Student: The target is a predicted thioesterase from Eubacteriales.

Target sequence: MKYQVFKREINYYETDKMQVVHHSNYIRYLEECRMDFMRQIGFDYAKMEQSGIMVPVLSVSCNYKNPARFGETICIVPKVERMHGVKYEMSYRIYSEDFSVLHNEAASSHCFVDLDFKPIRLKKEYPELYNRMTELVGVELYDVSSGV

Starting binder: SKSLRKYLKKYGVYVKEYEYKGEEYYLSLEIKKLKNGKYFLQFGLIKENENQLTAYFLLYPANKEILRKVYDEEFKEEEAEKAFEEMIKKYLN

This is the structural model for those sequences.
């Protein structure tokens, strides 16, 4: 698989001084990255919801290293860290466009539920999604040192 | 932060400050709509300092009565407090 690193520009309104909204913009960036990642592996959220799958966020953590500013472009590199039961965990590194600055290290956890918020037995009910996610556990999707 | 209820109506997220065992948290409430017309409430327990943010989320299906209470500012702390107490027990104890 050739993964295209998710890139996005920081907009003026995302640097608002509101405490939760300011830091929740990083949470939103992680969501955008995750939605793009799932699309690239063949399971975009719209397709998943049509199939009766939702992927709610259970937790997020962000470690702020260097601030990003209005007008800059950031790159977000995700990684599937773990699949266990009905849950999975991801990590993220947020870089400057040229990868010279590490802005943020983050993690999130998720579960797969149906439209009634009941856990889905993913291996049994959606084996293609299960196998795809499992294949990616621990896989480095982009090597910063080599630019691939 | 002074007009958190206005912020919820404008951005769909309500936030308040909360202290637990000497630590400061933010409690959040967001309303999300599914494409099938169903709604859910996302409650968040957020701890933040200058270097780190950690958030935990709890999701509840919502009906029209719950949504009306939230938008009409009749959603009282007792319903939100029950959800936050559940999160506190789950993630902080």
């Amino acid at each position: 698989m050739k993964y295209q690193v998710f890139k996005r520009e920081i907009n003026y309104y995302e640097t608002d001084k509101m405490q939760v909204v300011h830091h929740s913009n990083y949470i939103r960036y992680l969501e955008e990255c995750r939605m793009d990642f799932m699309r690239q592996i063949g399971f975009d959220y719209a397709k998943m919801e049509q199939s009766g799958i939702m992927v709610p966020v259970l937790s997020v953590s962000c470690n702020y290293k260097n601030p990003a500013r209005f007008g800059e472009t950031i790159c977000i590199v995700p990684k599937v860290e773990r699949m266990h039961g009905v849950k999975y965990e991801m990590s993220y590194r947020i870089y400057s466009e040229d990868f010279s600055v590490l802005h943020n290290e983050a993690a999130s956890s998720h579960c797969f539920v149906d439209l009634d918020f009941k856990p889905i037995r993913l291996k049994k009910e959606y084996p293609e999604l299960y196998n795809r996610m499992t294949e990616l556990v621990g896989v480095e999707l982009y090597d910063v040192s080599s630019g691939v | 932060s002074k007009s958190l209820r206005k912020y919820l109506k404008k951005y769909g997220v309500y936030v308040k400050e909360y202290e637990y065992k000497g630590e400061e948290y933010y409690l959040s409430l967001e309303i999300k709509k599914l494409k099938n017309g169903k709604y859910f409430l996302q409650f968040g327990l957020i701890k933040e300092n200058e270097n780190q943010l950690t958030a935990y989320f709890l999701l509840y299906p919502a009906n029209k009565e719950i949504l009306r209470k939230v938008y009409d500012e009749e959603f009282k702390e007792e319903e939100a407090e029950k959800a936050f107490e559940e999160m506190i027990k789950k993630y902080l104890n």

All structures and binding outcomes here are computed, not measured.

The first trial is L34R/L53H/T54I. Binder L34 packs on target M54, and T54 grazes target V60 and S61. L53 lies against target H23, I27 and Y64, with a backbone hydrogen bond to C62. Is this variant predicted to bind worse than the starting design?

Tutor: Yes, far worse. No reliable complex emerges. Two hydrophobic contacts receive polar side chains, which may explain it, though the edits cannot be separated. The start remains our template, the best design so far.

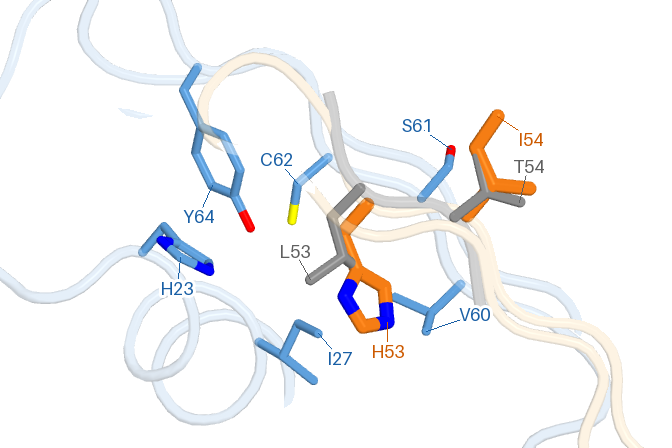
L53H and T54I near target H23, I27, V60 and Y64, with old side chains gray, new ones orange and target residues blue. Only one of the repeated predictions is pictured each time, with dashes for its possible hydrogen bonds; some don't hold up in repeat predictions, and the text doesn't count them.

Student: Binder E50 brushes target Y64, and A55 pairs its backbone with target V60. Would predicted binding be better or worse after E50P/A55Q?

Tutor: Far worse, again without a dependable pose. Proline may distort the loop, or glutamine may crowd the paired strands.

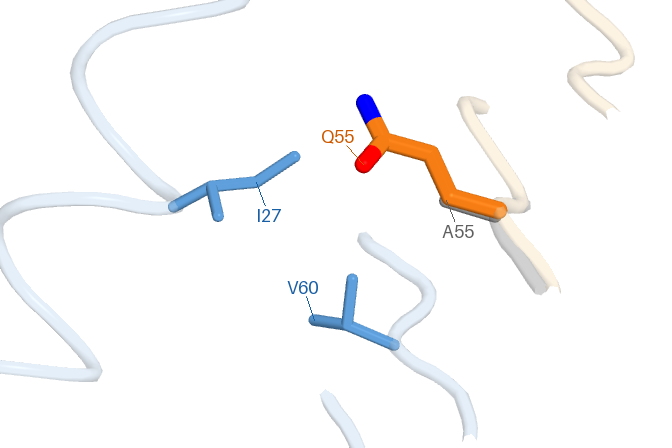
A55Q beside target I27 and V60.

Student: Suppose L34E/E48L/E50Q were present. Besides the contacts of L34 and E50, this concerns binder E48, which packs on and hydrogen-bonds to target H23. Would we expect a poorer binder?

Tutor: Yes, a poorer one. L48 still packs on H23 but cannot make the hydrogen bond, and Q50 only skims H23. E34 gives up M54 and sits near target E49, where like charges probably repel.

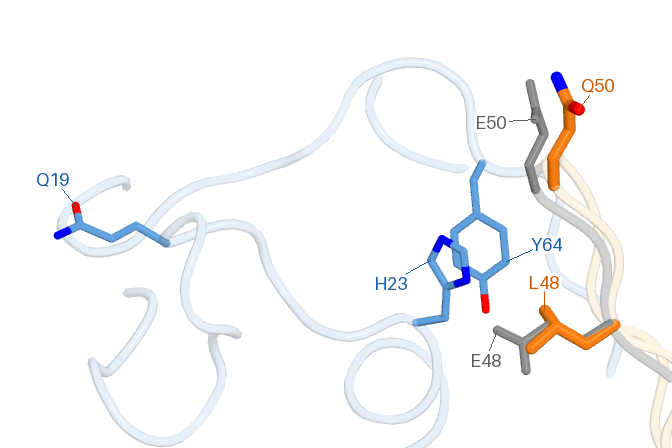
E48L and E50Q near target Q19, H23 and Y64.

Student: E48Q/F57Y changes that H23 partner and binder F57, which packs on target V57 and L58. Is it predicted to be worse than the template?

Tutor: No, they're comparable, so the template stays. Y57 keeps the packing and the backbone bond to L58, suggesting room for a hydroxyl. Q48 leaves H23 and just reaches target Y64, so the H23 bond seems dispensable.

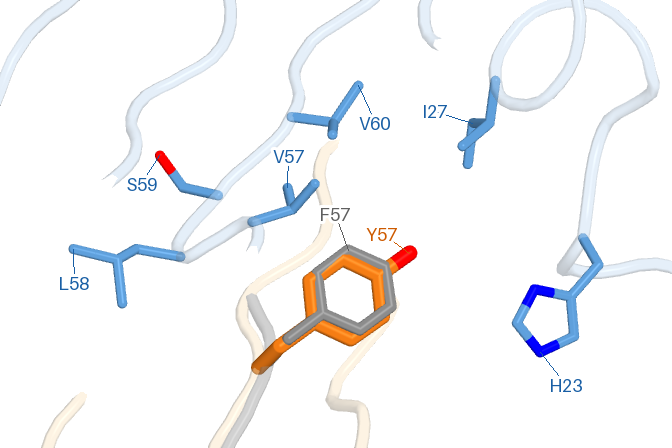
F57Y beside target V57, L58, S59 and V60.

Student: Binder Y11 has no steady contact, K35 packs on target E49 and bonds to it through the backbone, and Q52 hydrogen-bonds to target N63. Would modelled binding be better or worse after Y11Q/K35P/Q52K?

Tutor: Better, and this becomes the template. Q11 grazes target R28, P35 still packs on E49, and K52 lies along N63. Binder Y7 gains packing on target S24, while E48 loses its packing on H23. Proline may steady its loop, but no single edit can take the credit.

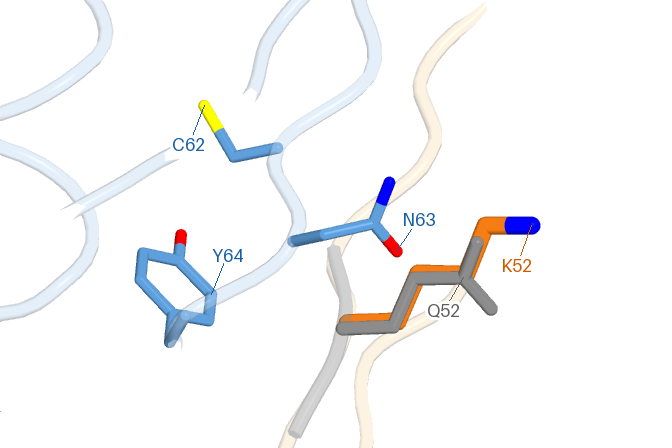
Q52K beside target C62, N63 and Y64.

Student: Suppose we add Y7H/I46Y/L59P. Binder Y7 packs on target S24 and hydrogen-bonds to N25 and R28, I46 has no stable contact, and L59 rests on target P56. Would the prediction be poorer?

Tutor: No, about as good as before, and the template is unchanged. H7 packs on target H22 and S24, Y46 brushes I27, and P59 moves to F117. The new packing may offset the lost hydrogen bonds.

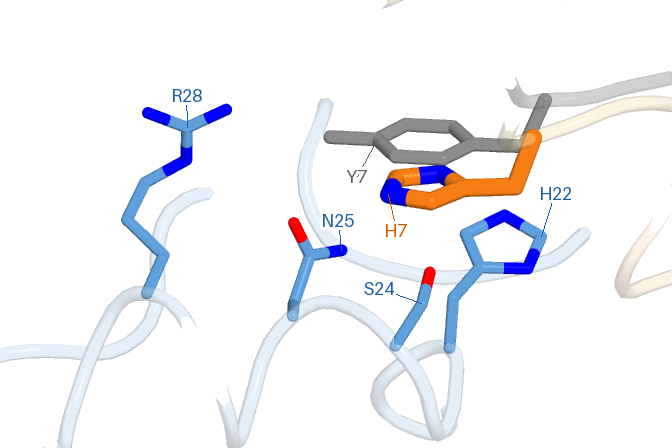
Y7H near target H22, S24, N25 and R28.

Student: In P61F/E78K, binder P61 starts against target F117, and E78 has no steady contact. Is this variant expected to bind worse?

Tutor: No, better, and both edits are carried forward. F61 packs on target D116 and F117, while K78 makes no steady contact. The larger ring plausibly covers more of this loop, though it isn't tested alone. Binder S1 and K2 also engage target H22 and H23.

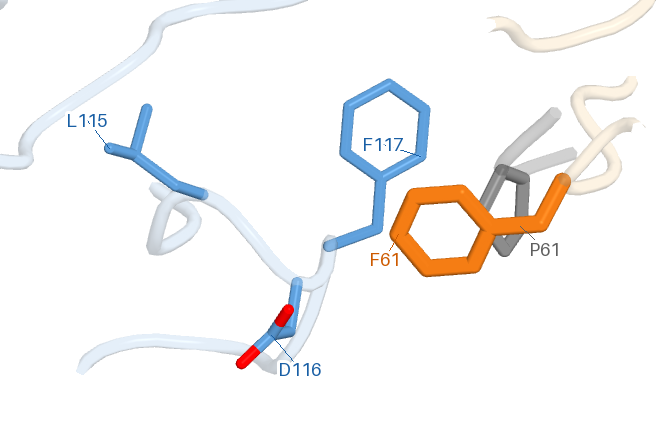
P61F beside target L115, D116 and F117.

Student: Binder R5 and I46 lack steady contacts, and L59 now packs on target F117. Would predicted binding be better or worse after R5K/I46Y/L59P?

Tutor: Worse. Y46 packs on target I27, P59 keeps F117, and K5 has no steady partner. Although binder S3 gains a hydrogen bond to target H22, S1, K2 and L4 lose their contacts with H22, H23 and S24. That may be the cost.

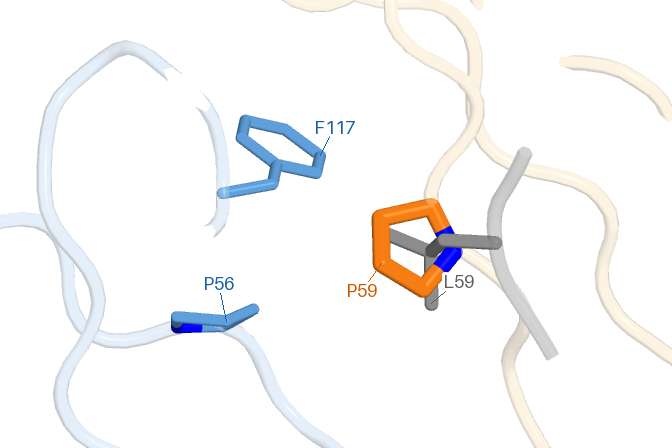
L59P beside target P56 and F117.

Student: Suppose R5K/Y7H were present, changing the noncontacting R5 and the tyrosine that touches target S24 and R28. Would we expect a poorer binder?

Tutor: Yes, a poorer one. H7 packs on target H22 and hydrogen-bonds to S24, but the same S1, K2 and L4 contacts vanish. R5K is common to both setbacks, yet Y7H, I46Y and L59P were tolerated on an earlier template that lacked the S1 and K2 contacts, so its role is uncertain.

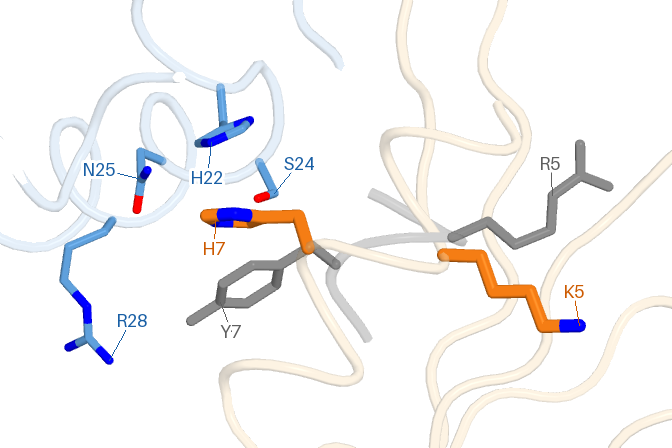
Y7H and R5K near target H22, S24, N25 and R28.

Student: Binder L4 packs on target S24, L34 on M54 and F117, and L59 on F117. Is L4I/L34Y/L59Q predicted to be worse than the template?

Tutor: No, they're comparable, and we keep the template. All three retain their partners, and I4 adds target H23. Binder Y7 and P35 gain packing while F61 loses its own, perhaps an even trade. Tyrosine seems able to supply the nonpolar surface at position 34.

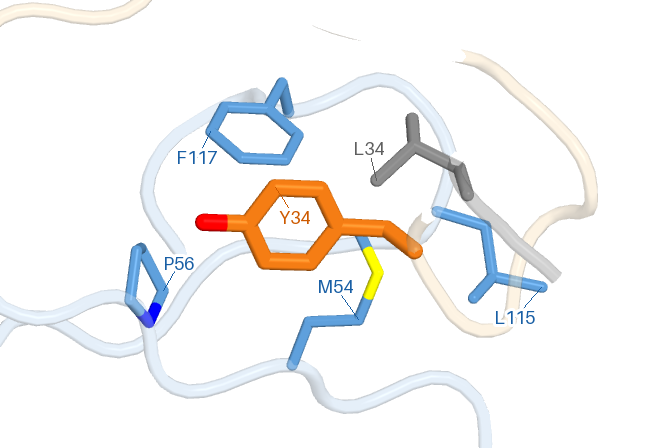
L34Y near target M54, P56, L115 and F117.

Student: Binder K38 forms a salt bridge with target D116, and Y56 packs on target S59. Would modelled binding be better or worse after K38E/Y56F?

Tutor: Far worse, with no trustworthy pose. Y56F only removes a hydroxyl, whereas K38E puts a negative charge where D116 had a positive partner, making it the likelier cause.

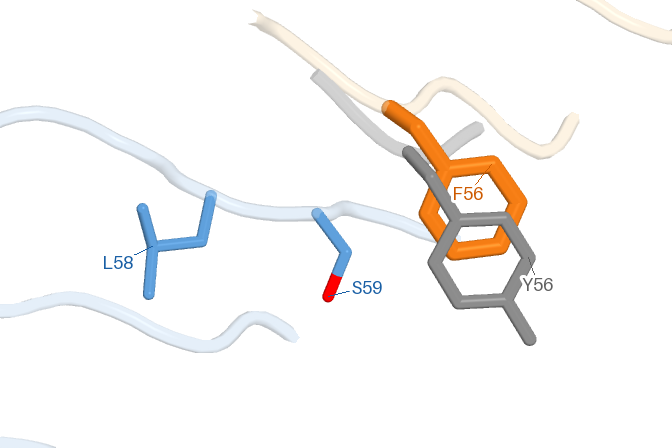
Y56F beside target L58 and S59.

Student: Suppose Y7F/K38M were present, altering the residues that bond to target R28 and D116. Would the predicted binder be poorer?

Tutor: Yes, much poorer. F7 packs on target S24 and N25 but lacks the hydroxyl for R28, and M38 has no steady contact. The S1 and K2 contacts also go. Merely avoiding repulsion at D116 may not be enough, though Y7F could contribute.

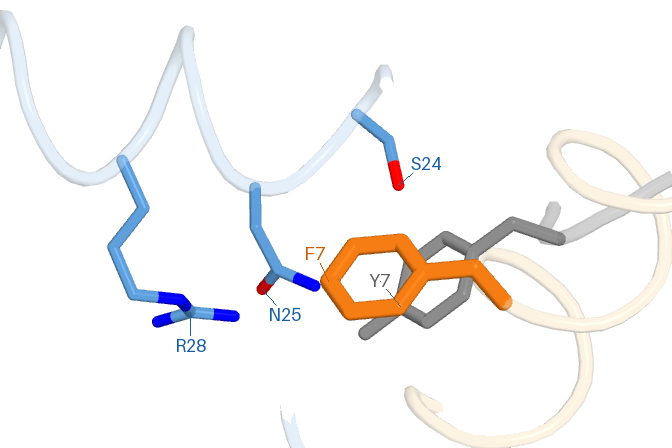
Y7F near target S24, N25 and R28.

Student: Binder E50 skims target H23 and Y64, K52 packs on N63, and L59 on F117. Is E50F/K52E/L59Q expected to bind worse?

Tutor: Yes, far worse. F50 only grazes H23, E52 has just glancing contacts around N63, and S1 and K2 let go. Q59 keeps F117 and hydrogen-bonds to the backbone of target V57. Since L59Q was tolerated earlier, the other two edits are more suspect.

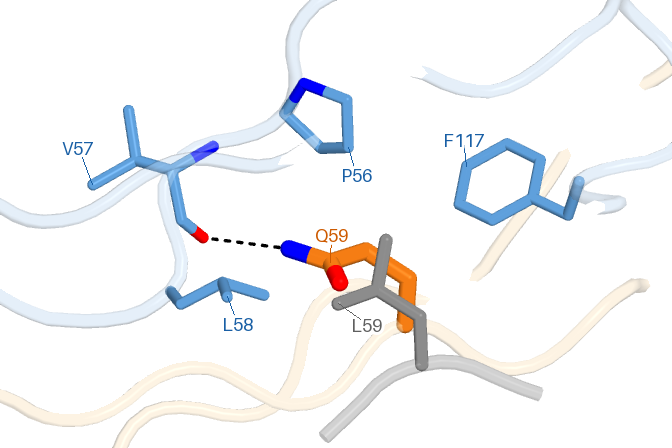
L59Q near target P56, V57, L58 and F117.

Student: Binder K52 lies on target N63, F61 on D116 and F117, and K82 has no steady contact. Would predicted binding be better or worse after K52H/F61L/K82E?

Tutor: Worse, even though H52 hydrogen-bonds to N63 and the backbone of target C62. L61 keeps only D116, and E82 has no steady partner. The S1 and K2 contacts disappear, as does binder F57's packing on target V60. These losses may outweigh the new bonds.

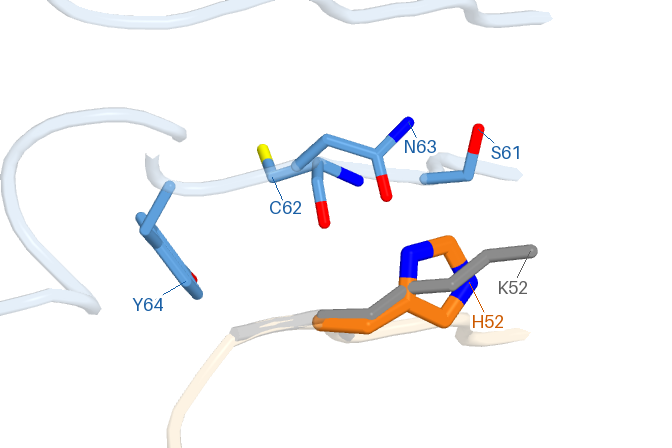
K52H beside target S61, C62, N63 and Y64.

Student: Suppose F40V/K52M were present. Binder F40 packs on target F117, and K52 on N63. Would we expect a poorer binder?

Tutor: Yes, a poorer one. V40 still reaches F117, presumably with less surface. M52 leaves N63 and only brushes its neighbors, and S1 and K2 again disengage. Either edit could be responsible.

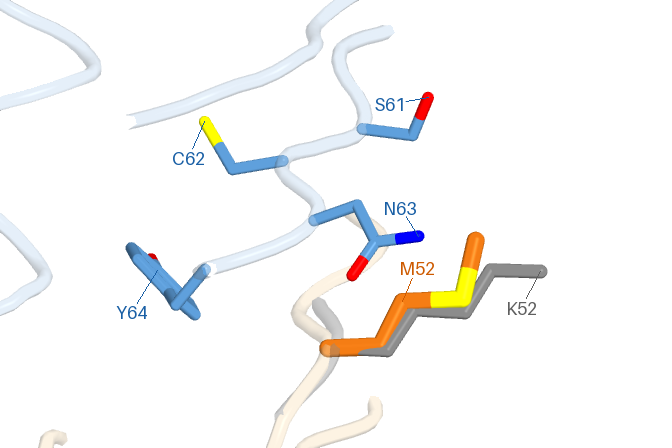
K52M beside target S61, C62, N63 and Y64.

Student: Binder P35 now just grazes target E49, while K38 pairs with D116. Is P35K/K38Y predicted to be worse than the template?

Tutor: Yes, far worse. K35 skims target Q50, Y38 finds no steady partner, and the S1 and K2 contacts go, along with binder L34's packing on target F117. Every variant replacing K38 falls sharply, which implicates the salt bridge, although each carries a second edit.

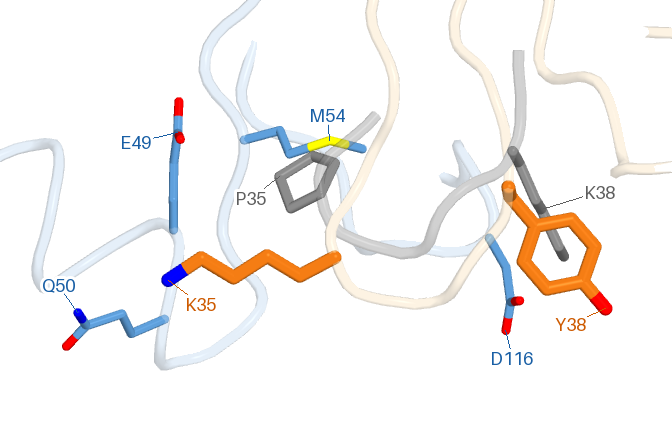
P35K and K38Y near target E49, Q50, M54 and D116.

Student: Which design comes out best?

Tutor: The one carrying Y11Q/K35P/Q52K/P61F/E78K. It is predicted to bind far better than the start, with a confidently modelled interface.

Final sequence: SKSLRKYLKKQGVYVKEYEYKGEEYYLSLEIKKLPNGKYFLQFGLIKENENKLTAYFLLYFANKEILRKVYDEEFKEKEAEKAFEEMIKKYLN

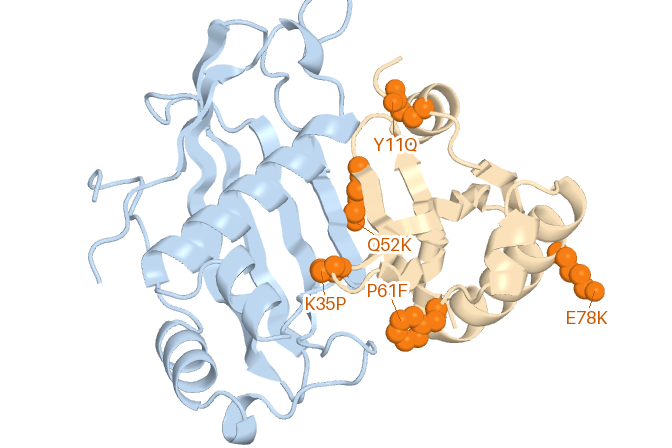
The final complex, with the target pale blue, the binder pale orange and side chains that differ from the start as orange spheres.

Student: What does this target want from a binder?

Tutor: The predictions favor strand pairing, with the backbones of binder N51, L53, A55 and F57 bonded to target Y64, C62, V60 and L58. Along that stretch, they favor lysine at 52, leucine at 53, a small residue at 55, and phenylalanine or tyrosine at 57.

They also favor binder K38 opposite target D116, and nonpolar surface from L34, F40 and F61 around target F117, with position 59 more forgiving. At the binder's N terminus, the best model has S1, K2, L4 and Y7 against target H22, H23, S24 and R28.

They argue against replacing K38, putting a charge at 34, or loosening that N-terminal contact. Because the edits always come in groups, each preference remains an inference.